# Shaping a nanobody interface on a Bacteroidales virulence protein

The target is a virulence protein from Bacteroidales, or possibly one domain of it. The site is a largely helical surface, where hydrophobic side chains lie among charged residues and are bordered by loops.

Target sequence: MSRGIITISETDAVTMPTAPVWMMQFEIADLFGVFSCNVRKAIRAIYKNNELNEADTMRYIRQPDGISYDVYNLELVIAIAFRICSKESALFRRFIINEISTTKRETPVTLFVSCGRSNNRWYS

The binder is a nanobody (VHH) of 124 residues, with this starting sequence: QVQLVESGGGLVQPGGSLRLSCVASGFHFKSYEIYIYGWFRQAPGKEREGLSLILGGPNGLTSYSDSVKGRFTISRDNAKNTVYLQMNSLKPEDTAVYYCVAVLLGGSSLDLYWGQGTQVTVSS

Computed backbone of the complex, before any changes:
């Protein structure tokens, strides 16, 4: 199953995937330039504080070889970005602000499910 | 229907302070739904500028633009469904219409709801 992975390029550009975001802790750590333990701490705090529901934001991926891993959706990744202090998390938060800033006032937009990057859609 | 109503704008002298409020209604927020409140502004002839975001939850984390960091503080009262922007050390360049936004995450999309705006004028 194809998983959407967010990346930040060498030129500090945020690349949003076309597939739905489902990222492992280590992929989130790579995105934000921190250790996996920092990501794990953030995830625990978010769930402990009931900021997000685990059942709605995490899934298990079970592979045929018996290896399984947890993946986290876009909602959780955004919440982590607010808890981590790094160059990359700051870039990601600025990206979110800029995407909101370019949206027309009275129109809901789908920012992450369009064909192509950074497209605005006027329907939810 | 989601509605956001800003209040607290007005005329203030340079160096002064003002507190904006944004009351959200028509929501039935669940403790496990992520949402972001934000404050944006738009001066005549300029593009809309993002000022601050606050993540949902009782210990809502914040992010600020460089133009207002240290002078503006975003905060939230979950019991009143209200978001505040405390603006200190106001300058004439802060003159703008200030907008509240609510951002609901839908898996891979952002659904945006904007208030109608409140005028802030900083002049001697």
């Amino acid at each position: 199953m194809s998983r959407g992975i967010i990346t930040i390029s060498e030129t500090d550009a945020v690349t949003m995937p076309t597939a739905p975001v489902w990222m492992m802790q280590f992929e989130i750590a790579d995105l934000f330039g921190v250790f996996s333990c920092n990501v794990r701490k953030a995830i625990r705090a978010i769930y402990k504080n009931n900021e997000l529901n685990e059942a709605d934001t995490m899934r298990y991926i079970r592979q045929p070889d018996g290896i399984s891993y947890d993946v986290y959706n876009l909602e959780l990744v955004i919440a982590i970005a607010f808890r981590i202090c790094s160059k990359e998390s700051a870039l990601f938060r600025r990206f979110i602000i800029n995407e909101i800033s370019t949206t027309k006032r009275e129109t809901p937009v789908t920012l992450f499910v369009s064909c192509g990057r950074s497209n605005n859609r006027w329907y939810s | 229907q989601v509605q956001l109503v800003e209040s607290g704008g007005g005329l203030v002298q340079p160096g002064g302070s003002l507190r904006l409020s944004c009351v959200a209604s028509g929501f039935h927020f669940k403790s496990y739904e992520i949402y972001i409140y934000g404050w944006f502004r738009q001066a005549p002839g300029k593009e809309r500028e993002g000022l601050s975001l606050i993540l949902g939850g009782p210990n809502g984390l914040t992010s600020y633009s460089d133009s207002v960091k240290g002078r503006f503080t975003i905060s939230r009262d979950n019991a009143k469904n209200t978001v505040y922007l405390q603006m200190n050390s106001l300058k004439p360049e802060d003159t703008a219409v200030y907008y509240c936004v609510a951002v609901l995450l839908g898996g891979s999309s952002l659904d945006l709801y904007w208030g109608q705006g409140t005028q802030v004028t900083v002049s001697s």

All structures and binding effects described here are computed, and would have to be checked by experiment. Residues are numbered sequentially along each chain, without an antibody numbering scheme.

At the start, the binder's second hypervariable loop (CDR2) gathers around target F82, while framework residues F40 and W114 lie against target I100. CDR1 meets target L52 and N53, and CDR3 reaches both target I78 and a stretch around target T110.

## The helical face and the base of CDR3

The first trial combines L53Q and V103L. Binder L53 rests on target F82 and I97, while binder V103 only grazes target I100. Computed binding goes down, and the starting design remains the running best. The variant cannot be placed reliably on the target. A polar glutamine may suit this hydrophobic patch poorly, but its effect cannot be separated from that of V103L.

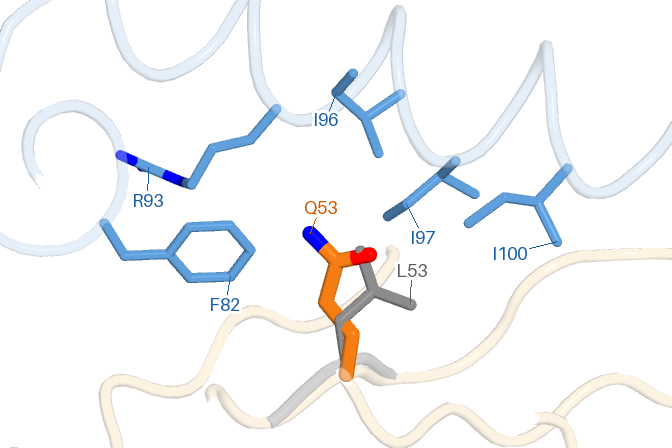
L53Q laid onto the earlier pose near target F82, I97 and I100, with the old side chain gray, the new one orange and target residues blue. Throughout, dashed lines are the polar contacts of just the one model drawn; the text follows the consensus of the predictions, so the two can differ.

The next trial pairs Y32N in CDR1 with L112N in CDR3. Binder Y32 touches target N53, and binder L112 lies against target I100, T103 and V109. The pair is predicted to boost binding greatly and is carried forward. N32 has no stable contact, whereas N112 stays against target I100 and T103, hydrogen-bonding to T103 and to the backbone of I100. The pose shifts, bringing binder L53 and V101 onto target I100 and pairing the backbones of binder G107 and target V21. This reseating may explain the gain, though neither edit can take the credit alone.

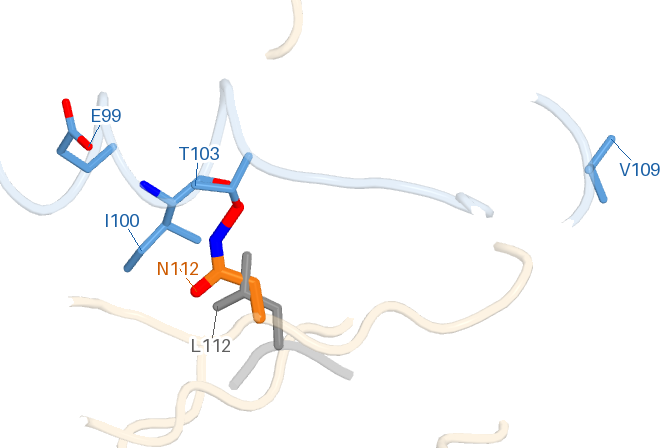
L112N beside target E99, I100, T103 and V109.

N112P then replaces the asparagine that bonds to target I100 and T103. The variant outperforms the running best in silico and takes its place. Proline gives up those hydrogen bonds and touches only target T103. As the pose adjusts, binder Y35 meets target A79, binder I36 meets target I78, and the backbone of binder R48 bonds to target S101. Proline may restrain the base of CDR3 in a shape that favors packing elsewhere.

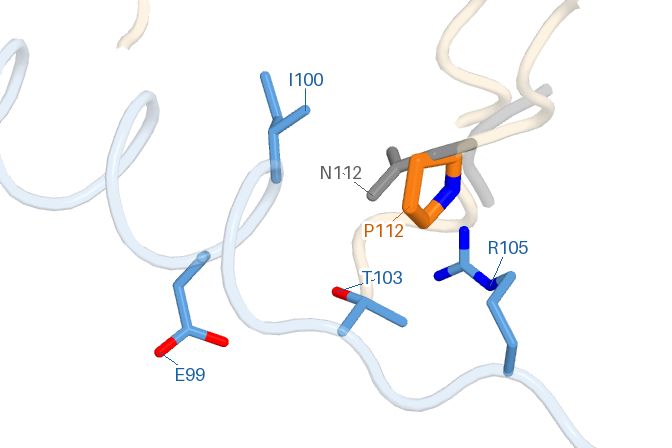
N112P beside target E99, I100, T103 and R105.

L53I and P112S together alter the leucine on target F82, I97 and I100 and the proline on target T103. The combination is predicted to be neutral and is not kept. I53 retains target F82 and I97 but loses I100, while S112 hydrogen-bonds to that residue's backbone. Another aliphatic residue at binder position 53 and another compact one at 112 seem tolerable, although opposing effects could be cancelling.

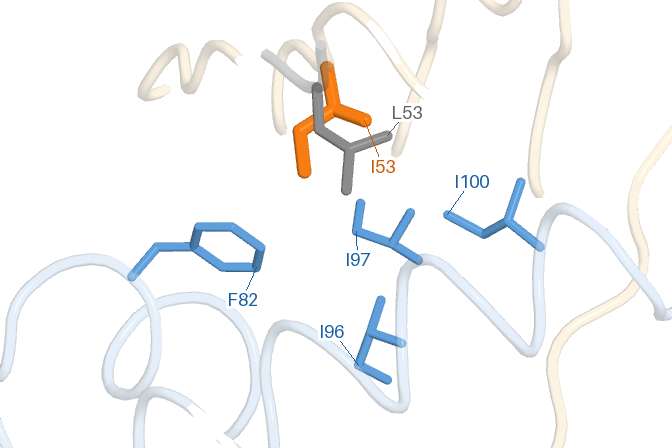
L53I among target F82, I96, I97 and I100.

## The middle of CDR3 and the flank of CDR2

G107I adds a side chain to the CDR3 glycine whose backbone pairs with that of target V21. By the model, this variant is far less likely to bind, and glycine stays. The isoleucine leans on target P20 in a shifted pose, without the backbone hydrogen bond. A bulky, branched residue probably hinders the close approach of the two main chains.

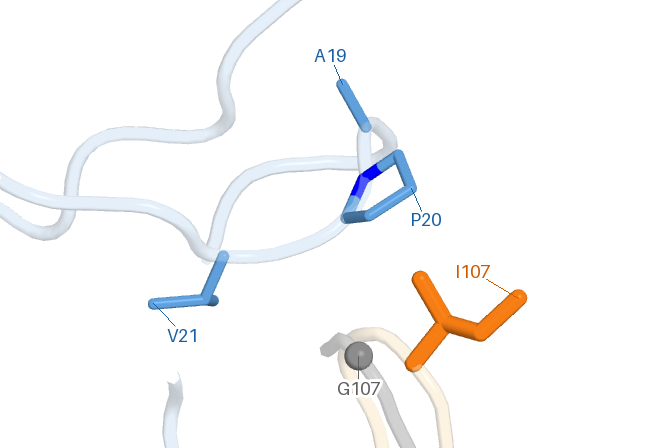
G107I next to target A19, P20 and V21.

The following trial combines L61Y and L110Y. In the running best, binder L61 covers target F82 and R83, and binder L110 sits against target I96 and E99. Computed binding falls sharply, so both leucines remain. No dependable pose emerges from which to read new contacts. The larger, more polar rings may fit poorly at either position or both.

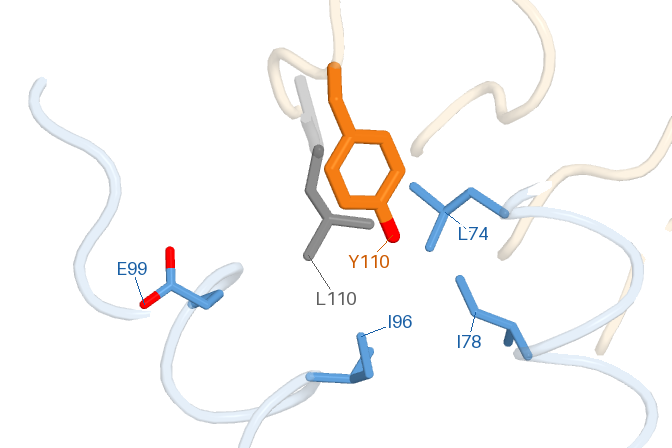
L110Y laid onto the earlier pose, with target L74, I78, I96 and E99.

S108L changes a CDR3 serine that touches target P17 and hydrogen-bonds to the backbone of P17 and T18. The edit is predicted to be strongly deleterious and is dropped. Leucine contacts target P20 instead, while binder G107 loses its bond to target V21 and binder I36 leaves target I78. The small hydroxyl side chain appears to fasten CDR3 to this target loop in a way that a hydrocarbon cannot.

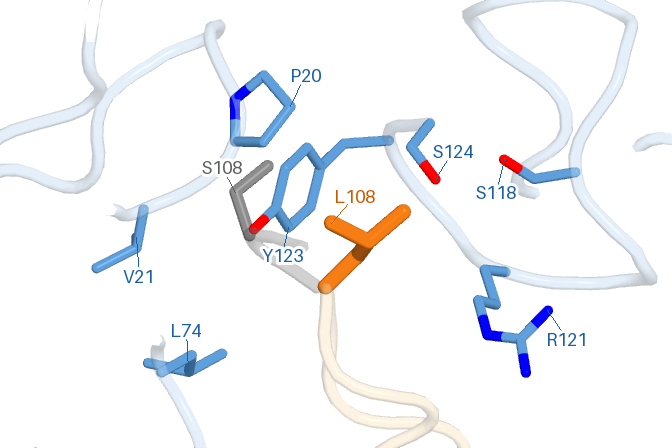
S108L with target residues including P20, V21 and L74.

## CDR2 and an outlying CDR3 position

G56D places an aspartate at a CDR2 glycine that has no lasting contact with the target. The variant underperforms in silico and is set aside. The aspartate finds no steady partner either, yet the binder adopts a different pose. Direct contacts do not explain the loss, which may reflect a changed loop conformation.

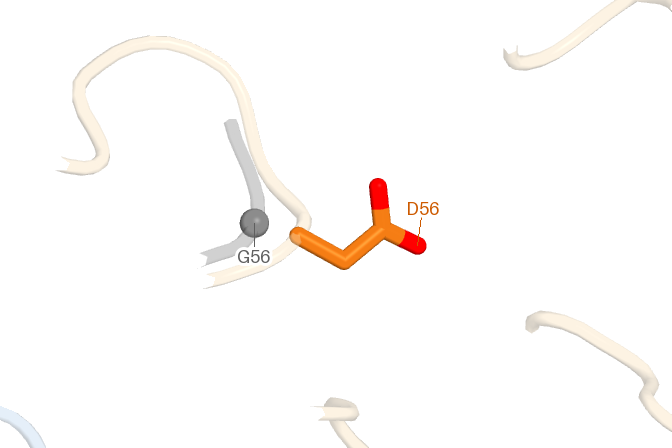
G56D with the old binder laid onto the new pose and no target residue near enough to draw.

G57T alters the adjacent glycine, which only brushes target E51. Computed binding goes up, making this the running best. Threonine settles against target E51 and L52. In the shifted pose, binder Y35 trades target A79 for I78 and hydrogen-bonds to the backbone of target E75. Binder S63 gains a bond to target R93, while binder R48 loses its bond to target S101. The benefit plausibly comes from the added packing together with the repositioned tyrosine.

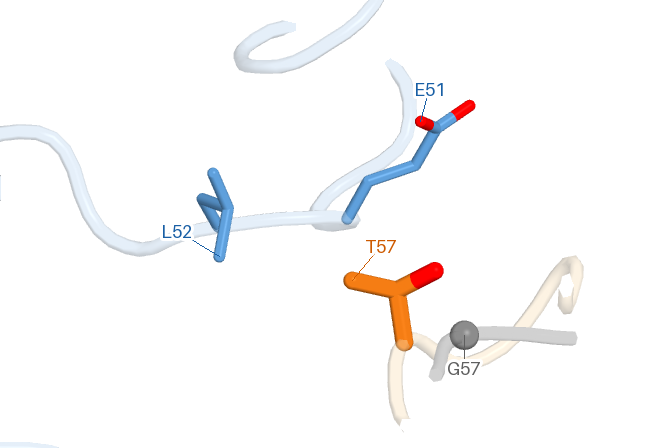
G57T beside target E51 and L52, with the old binder laid onto the new pose.

D111N removes the charge from a CDR3 residue with no regular target partner. Computed binding is essentially unchanged, and aspartate is retained. Asparagine likewise makes no stable contact. A shift separates binder Y35 from target L52 and binder S63 from target R93, suggesting that neither interaction is essential.

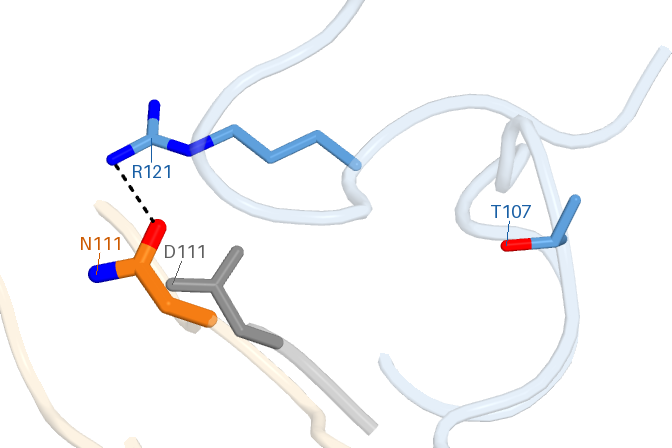
D111N with target T107 and R121.

Back in CDR2, L61P replaces the leucine lying across target F82 and R83. It is predicted to diminish binding severely and is not adopted. Proline reaches only F82, and the pose moves. Binder N32 gains a hydrogen bond to target D56 and binder S63 rests against target R93, but binder Y35 loses target L52 and E75, including the backbone bond. Proline's short reach and constrained backbone may therefore disturb the interface well beyond its own position.

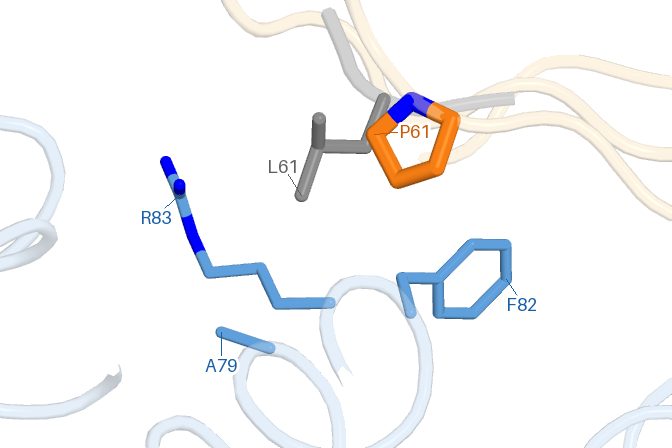
L61P beside target A79, F82 and R83.

## CDR1 and the neighboring rim

K30Y exchanges a CDR1 lysine that does not steadily engage the target for an aromatic residue. The edit is predicted to be neutral, leaving the running best as it is. Although the pose shifts, tyrosine also finds no lasting partner, so this position probably lies outside the working interface.

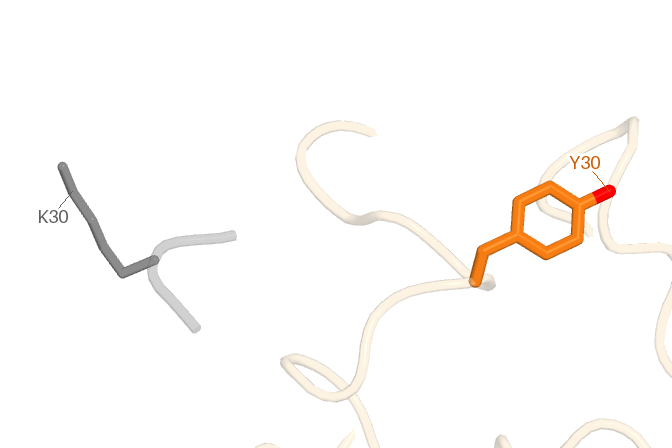
K30Y with the old binder laid onto the new pose and no target residue within drawing range.

S31P and I34L are tried together, at CDR1 positions that both lack stable target contacts in the running best. The variant underperforms by a wide margin in silico and is discarded. P31 skims target N50 and E51, L34 meets target I78, and binder N32 touches target N53. Meanwhile, binder Y35 loses its hold on target L52 and E75. The new contacts seem a poor exchange for the tyrosine's, though this trial cannot show which edit is responsible.

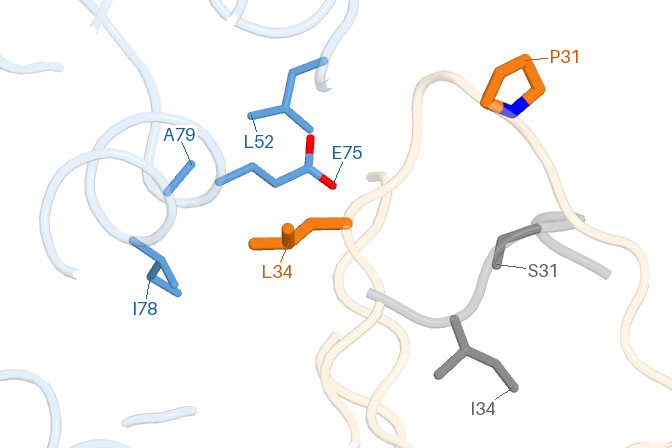
I34L and S31P with target L52, E75, I78 and A79, the old binder laid onto the new pose.

Another trial joins H28T in CDR1 to P58R in CDR2. Binder H28 has no consistent partner, whereas binder P58 rests on target E51. Computed binding drops steeply, and neither edit is kept. T28 remains unengaged, and R58 only grazes target N49, forming no salt bridge with E51. Binder Y35, I36 and S63 lose their contacts with target L52, I78 and R93, respectively. Removing the proline may loosen CDR2, but a contribution from H28T cannot be excluded.

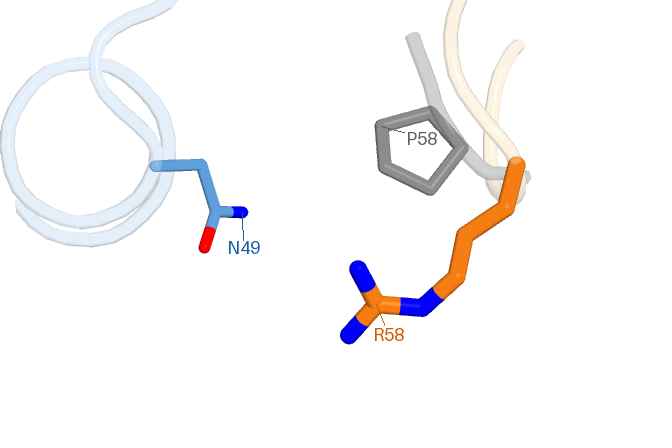
P58R near target N49, with the old binder laid onto the new pose.

I34L is also tried alone, again replacing an isoleucine with no steady target contact. The variant is much less likely to bind, by the model, and isoleucine stays. Leucine lies against target E75 and I78, while binder Y35 again loses target L52 and E75, including the backbone hydrogen bond. I34L thus suffices for a large predicted loss without S31P, probably because leucine competes for the surface that Y35 occupies.

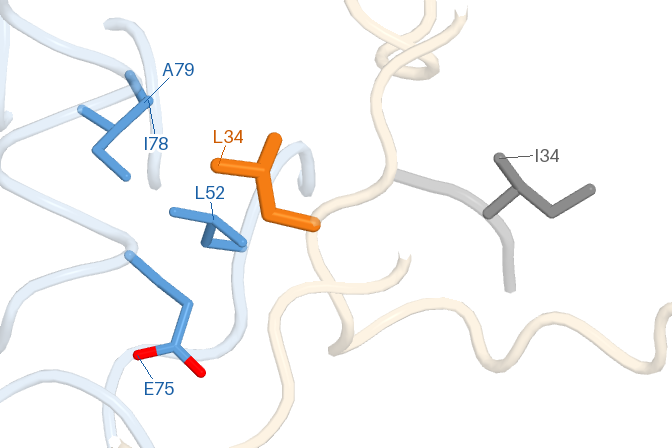
I34L with target L52, E75, I78 and A79, the old binder laid onto the new pose.

## The interface as a whole

The best design overall carries Y32N, G57T and L112P, and far outperforms the starting design in silico. Its interface is predicted with confidence.

Final sequence: QVQLVESGGGLVQPGGSLRLSCVASGFHFKSNEIYIYGWFRQAPGKEREGLSLILGTPNGLTSYSDSVKGRFTISRDNAKNTVYLQMNSLKPEDTAVYYCVAVLLGGSSLDPYWGQGTQVTVSS

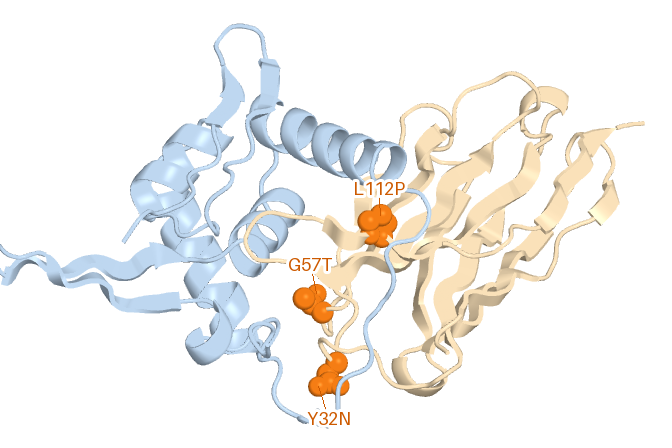
The final complex, with the target pale blue, the binder pale orange and the side chains that differ from the start as orange spheres.

The predictions favor a hydrophobic center. Binder L53, L55 and L61 surround target F82, while binder F40, V101, V103 and W114 cover target I100. Binder L105 lies on target I78, and binder L110 on target I96. Several of these positions are untested, so their roles rest on modelled contacts alone. Aliphatic side chains look safest at 53, 61 and 110, and a compact residue, notably proline, suits 112.

Around this center, the predictions favor hydrogen bonds to the target's backbone. Binder G107 and S108 fit the target loop from P17 to V21, and binder Y35 bonds to target E75. Threonine at binder position 57 adds packing against target E51 and L52, with binder P58 and N59 also meeting E51.

The predictions disfavor bulky hydrophobic residues at binder positions 107 and 108, proline at 61, aspartate at 56 and leucine at 34. Glutamine at 53, arginine at 58 and tyrosine at 61 or 110 are also suspect, though tested only in paired edits. On this target, a new hydrophobic contact is not expected to pay when it displaces the binder's hydrogen bonds to the backbone at target V21 or E75.